Researcher: The target is RibT, a riboflavin biosynthesis protein from Bacillaceae.

Its sequence: MLIPYKKEYEKIAMGLLSFMPGEKKVQKIQQTIDHYRASNTWHLYLWRNEDGRFVGVVGVEESDDCVYLRDLTVDPSYRNEGIANKMVKDTEVLWKTELTGTTTTHYFLEHCKEKDKHEKKGES

The starting 63-residue minibinder: SESNLIAVMQFALYFMSPGGRVDWDAALAQARSEGVSLPRELVEEARGKSIDEIKRRVLAWYN

This is the structural model for those sequences.
Amino acid sequence: MLIPYKKEYEKIAMGLLSFMPGEKKVQKIQQTIDHYRASNTWHLYLWRNEDGRFVGVVGVEESDDCVYLRDLTVDPSYRNEGIANKMVKDTEVLWKTELTGTTTTHYFLEHCKEKDKHEKKGES
Amino acid sequence: SESNLIAVMQFALYFMSPGGRVDWDAALAQARSEGVSLPRELVEEARGKSIDEIKRRVLAWYN
Repeated sequence: MLIPYKKEYEKIAMGLLSFMPGEKKVQKIQQTIDHYRASNTWHLYLWRNEDGRFVGVVGVEESDDCVYLRDLTVDPSYRNEGIANKMVKDTEVLWKTELTGTTTTHYFLEHCKEKDKHEKKGES
Repeated sequence: SESNLIAVMQFALYFMSPGGRVDWDAALAQARSEGVSLPRELVEEARGKSIDEIKRRVLAWYN
């Protein structure tokens, strides 16, 4: 389930953000969290699984006409459980809109949209 | 590192045409405008891979 970021989760969130593709210096990860914390339009969530463990993060930026998916990651030990797709779906429910991709999240979002179409067609 | 290669591949997929060809000039220009460093050796590695392998590896990072 999506849990809004709190300062008490900072170390956990930093660990999860370190799994984002690209350069992962501690200082840059801290800057990312500081930006989410200081912004009125950037929002960070953690994903808590059934065991109560935080295994993913989702970061969004709200804009005039859309909500951008800025950060998305799942702990490598919890991959192949469909968690990233579920985080996207639950975030879209929370924000009452489809998420808009960025250069780093676009392709995975398109994959989620294609998967949703096939699942809806497969319902009988 | 694999993480940096995945970052390169994400930019490639953003500038992929329907035929699976990547506009690498556009991808590199966008990375510069975002302040994102895409190391040349990793770009050359990614350019040497099929678009289907790029897709698979990016999806595997999130699955």

Where does the binder sit?

Modeller: Across the target's F19 to E23 stretch, a patch around L72, R79 and A84, and the T102 to T104 loop with the helix carrying H106, Y107, F108 and H111. The structures are computer-generated, and every binding effect is predicted from them rather than measured. Each variant is compared with its parent, the best design so far.

Researcher: Do N4S, Y14T, K55Y and N63S together strengthen the binder's hold?

Modeller: No, predicted binding gets far weaker. In the parent, N4 meets target G22 and E23, Y14 covers target T102, T103 and H106, K55 rests on target Y107, and N63 shares a backbone hydrogen bond with target N80. The variant has no reliable placement, and no single mutation can be blamed.

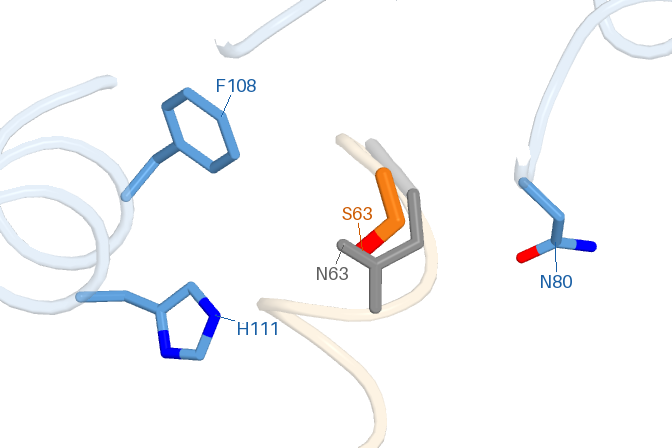
N63S near target N80, F108 and H111, with the old side chain gray, the new one orange and target residues blue. Here and below, any dashes link polar atoms that lie close in one sampled model; some don't hold up in repeat predictions, and the text doesn't count them.

Researcher: Is S3D with N4E, L13N and L59S an upgrade?

Modeller: No, a large predicted downgrade, with no dependable bound arrangement. The parent's S3 and N4 hydrogen-bond to the target's G22 to K24 stretch, and both leucines touch target Y107. Acids near target E23 may be repelled, and small polar groups may cover an aromatic ring poorly, but these effects aren't separated.

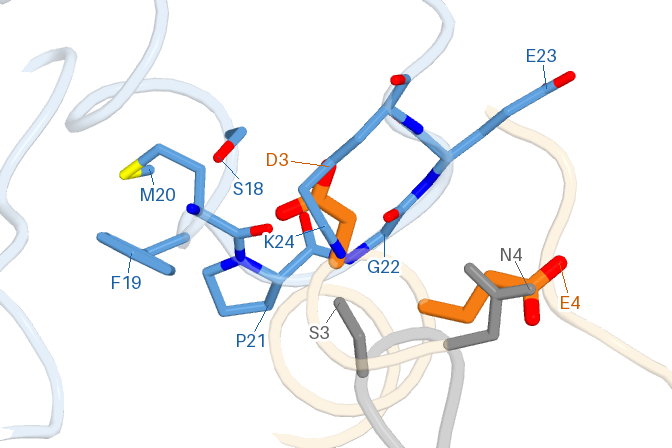
S3D and N4E, laid onto the parent's pose, beside target S18 through K24.

Researcher: L13M: good idea or bad idea for binding?

Modeller: Bad idea; computed binding drops sharply. In binder helix 1, methionine lies against target Y107 as leucine does, and binder V58 gains contact with that ring. The contacts don't explain the loss, though a flexible chain may cost more to hold still than branched leucine.

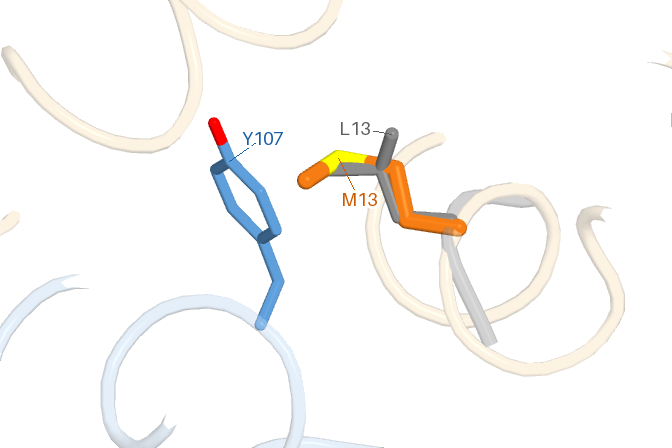
L13M beside target Y107.

Researcher: Are N4Q, V58A, A60G and W61Y likely to make the binder stickier?

Modeller: No, it is predicted to be less sticky. Binder Q4 loses the hydrogen bond to target E23, while Y61 keeps target F19 and P21 but lets go of R79. V58A and A60G remove only marginal contacts, although glycine could loosen binder helix 4. Any of these might contribute.

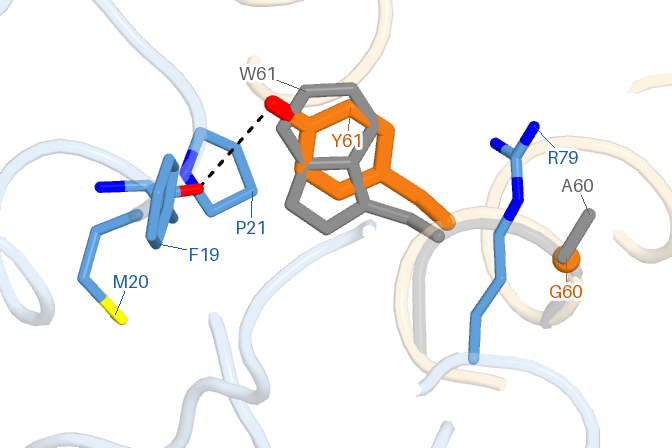
W61Y and A60G near target F19, M20, P21 and R79.

Researcher: I only have budget for variants that improve binding. Does A29R qualify?

Modeller: It doesn't; predicted binding is flat. Neither alanine nor arginine at this spot in binder helix 2 makes lasting contact with the target, so the added charge presumably has no partner.

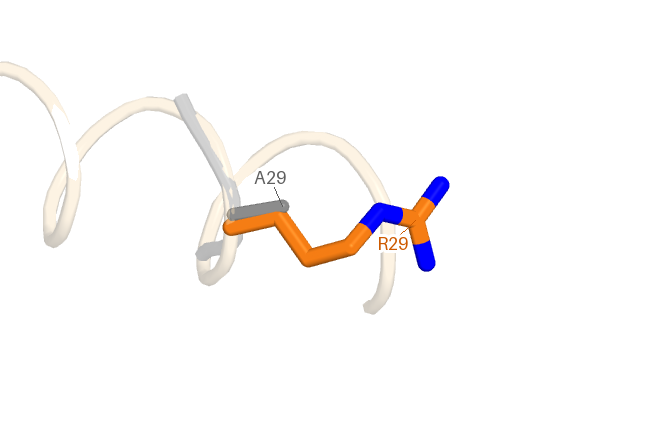
A29R, with no target residue close enough to draw.

Researcher: Good or bad for binding: L59W?

Modeller: Bad, by prediction. Leucine in binder helix 4 nestles against target Y107, F108 and H111. Tryptophan keeps F108 and H111 and reaches C112 and K115, but leaves Y107, which binder V58 now touches. The large ring may fit this helix face less snugly despite its reach.

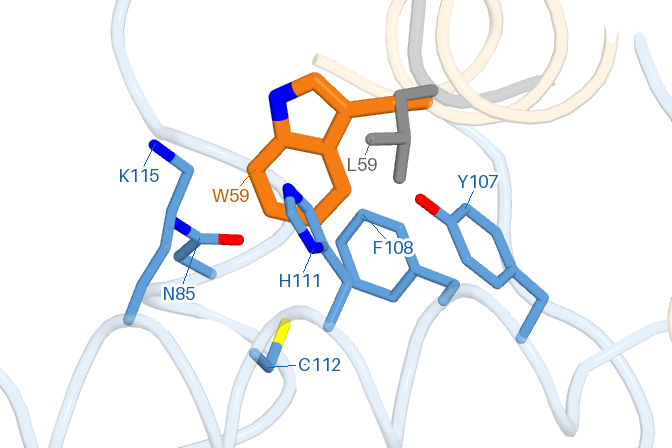
L59W among target Y107, F108, H111, C112 and K115.

Researcher: Does Y14S strengthen how the binder holds on?

Modeller: No, modelled binding gets weaker. The binder's tyrosine spans target T102, T103 and H106. Serine touches only T103, adding a hydrogen bond to its backbone that apparently cannot replace the ring's broad coverage.

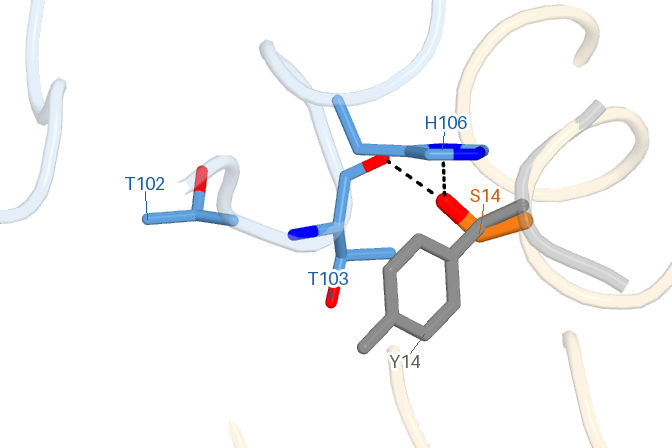
Y14S beside target T102, T103 and H106.

Researcher: Is the combination of S3N, Q10M, E34W and A60L an upgrade?

Modeller: No, a computed downgrade. Binder positions 3, 10 and 34 stay in contact but lose side-chain hydrogen bonds: S3 to target G22 and K24, Q10 to T104, and E34 to T103. L60, like alanine, only grazes target R79. Binder Y62 gains a bond to target T104, while W61 stops leaning on target R79. The lost polar contacts may matter, but none is tested alone.

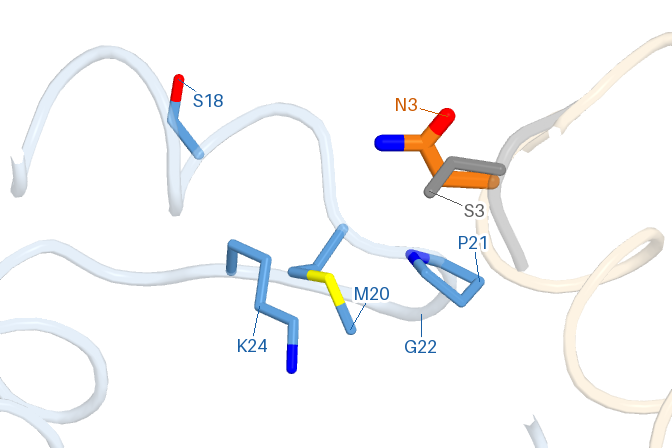
S3N near target M20, P21, G22 and K24.

Researcher: F11Y, L13N, E34L and L59V: good idea or bad idea?

Modeller: Bad idea; expected binding falls steeply. The parent's F11 and E34 meet target T103, and its L13 and L59 meet target Y107. The variant cannot be placed with confidence, so poorer nonpolar cover of the target helix is only a guess.

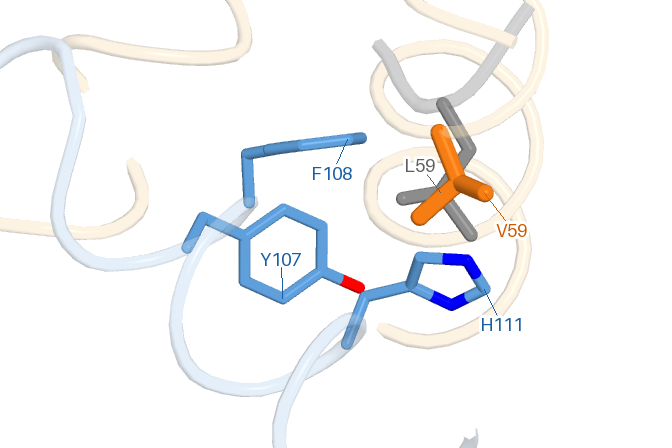
L59V near target Y107, F108 and H111.

Researcher: Is W61V likely to make the binder stickier?

Modeller: No, it is predicted to be about as sticky, so the starting design remains the parent. Near the end of binder helix 4, valine gives up tryptophan's hydrogen bond to the target F19 backbone and its packing against R79. It still touches P21 and bonds to R79 through its own backbone, and binder Y62 picks up target A84. That seems to be enough.

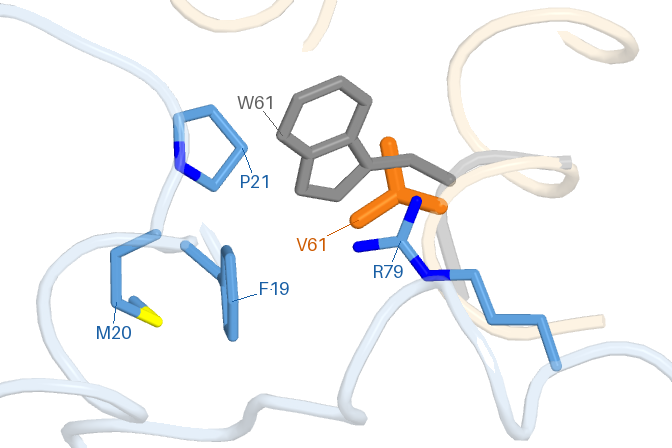
W61V near target F19, M20, P21 and R79.

Researcher: Does A7L qualify for my improvements-only budget?

Modeller: It qualifies; predicted binding goes up, and this becomes the parent. Alanine in binder helix 1 touches target P21, whereas leucine extends over G22 too. Proline's ring and glycine's exposed backbone plausibly offer a surface that the longer nonpolar chain buries better.

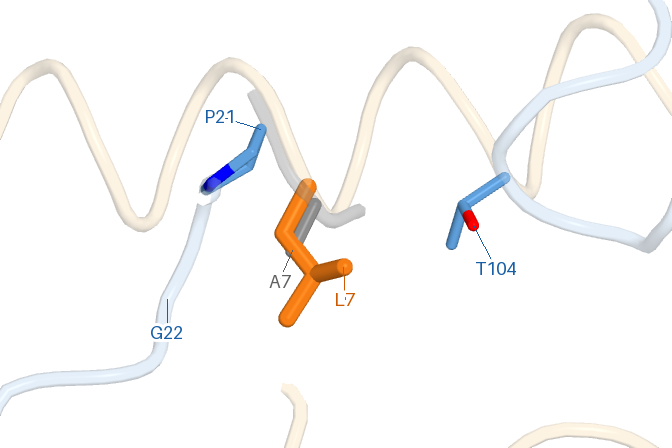
A7L beside target P21, G22 and T104.

Researcher: Good or bad for binding: Y62F?

Modeller: Bad, as modelled. Either ring in binder helix 4 sits against target L72 and F108. Only the hydroxyl goes, and it has no hydrogen bond to the target in this parent, so the contacts leave the decline unexplained.

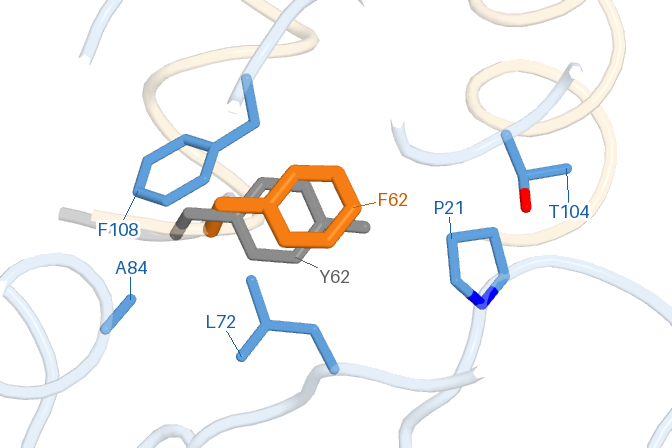
Y62F among target P21, L72, A84, T104 and F108.

Researcher: Do N4S, Q10A, L59I and Y62F together strengthen the hold?

Modeller: Yes, they strengthen predicted binding, and all four join A7L in the new parent. Binder S4 only brushes target G22, where asparagine rests. A10 stays against target T104 but gives up glutamine's hydrogen bond there and its contact with P21. I59 keeps target Y107 and H111 while releasing F108. F62 now reaches target P21 and T104 as well as L72 and F108.

Since Y62F alone is unfavorable, context seems to matter. Perhaps shrinking binder position 10 makes room for the ring, but no mutation can take sole credit.

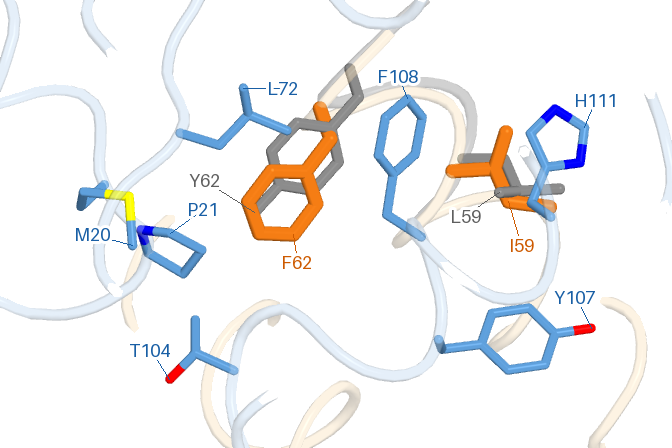
Y62F and L59I among target P21, L72, T104, Y107, F108 and H111.

Researcher: Is S4D with Y14F, W61Y and F62I an upgrade?

Modeller: No, a large modelled downgrade. Binder D4 bonds to the backbone of target E23 but brings two negative charges together, and I62 loses the ring's reach to target P21 and T104. F14 and Y61 keep their predecessors' contacts. Elsewhere, binder I59 gains target F108, and N63 gains target G82 and A84. Repulsion and the lost ring are plausible causes, though neither is isolated.

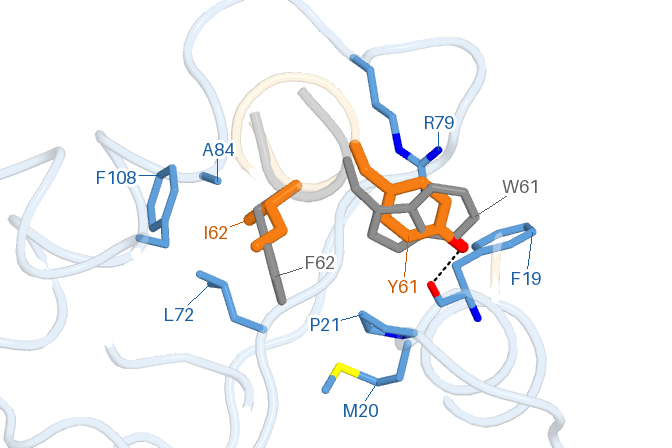
F62I and W61Y near target F19, P21, L72, R79 and F108.

Researcher: W61Q: good idea or bad idea?

Modeller: Bad idea; predicted binding drops. Glutamine keeps the hydrogen bonds to target F19 and R79 and touches P21, but no longer lies against R79, while binder F62 gains target M20. Valine loses that R79 packing without penalty in an earlier parent, so the trouble may be glutamine's polarity beside the proline.

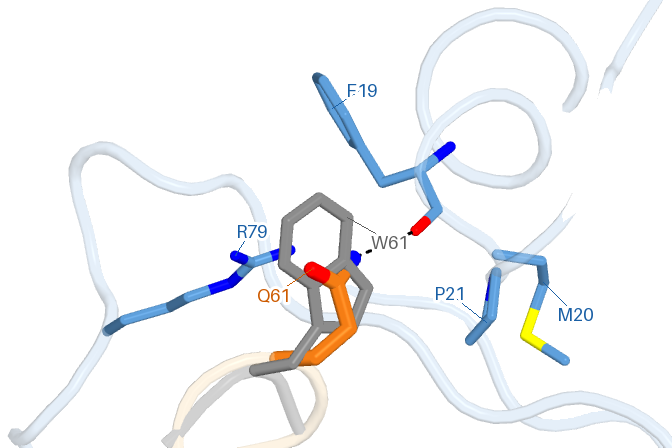
W61Q near target F19, M20, P21 and R79.

Researcher: Is I6G likely to make the binder stickier?

Modeller: No, it is expected to be far less sticky. Isoleucine presses against target P21, which glycine hardly reaches, and a new contact between binder V58 and target Y107 doesn't compensate. Glycine probably uncovers the proline and may also destabilize binder helix 1.

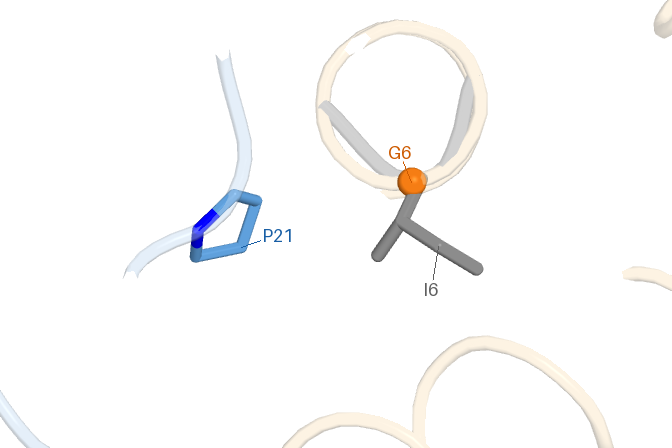
I6G beside target P21.

Researcher: Which design comes out best overall?

Modeller: The one carrying N4S, A7L, Q10A, L59I and Y62F. Its predicted binding is far better than the start's, and its interface is modelled with confidence.

Its sequence: SESSLILVMAFALYFMSPGGRVDWDAALAQARSEGVSLPRELVEEARGKSIDEIKRRVIAWFN

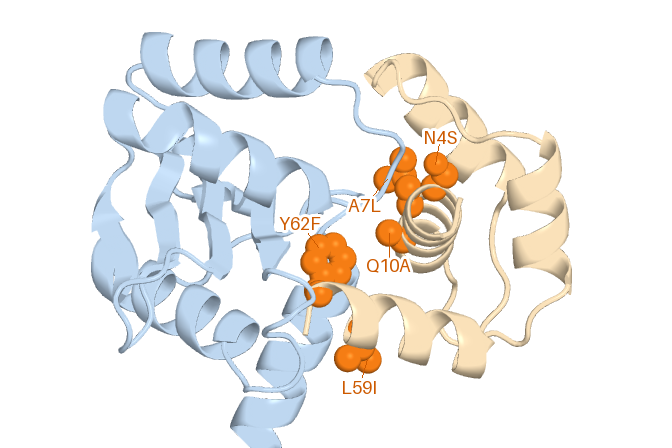
The whole final complex, with the target pale blue, the binder pale orange and side chains that differ from the start as orange spheres.

Researcher: So what does this target want from a binder?

Modeller: The predictions favor nonpolar cover around target P21: isoleucine at binder position 6, leucine at 7, and tryptophan or valine at 61. An aromatic ring at binder position 62 suits target L72 and F108, with phenylalanine favored only in the company of S4, A10 and I59. Along target T102 to H111, they favor the binder's L13, the broad ring of Y14, and leucine or isoleucine at 59. The best design also keeps hydrogen bonds from binder S3, E34 and N63 to target G22, T103 and N80, respectively.

In the binder, the predictions argue against glycine at 6, methionine at 13, serine at 14, tryptophan at 59 and glutamine at 61. Acidic side chains near target E23 also look unfavorable, though that evidence comes only from combined mutations.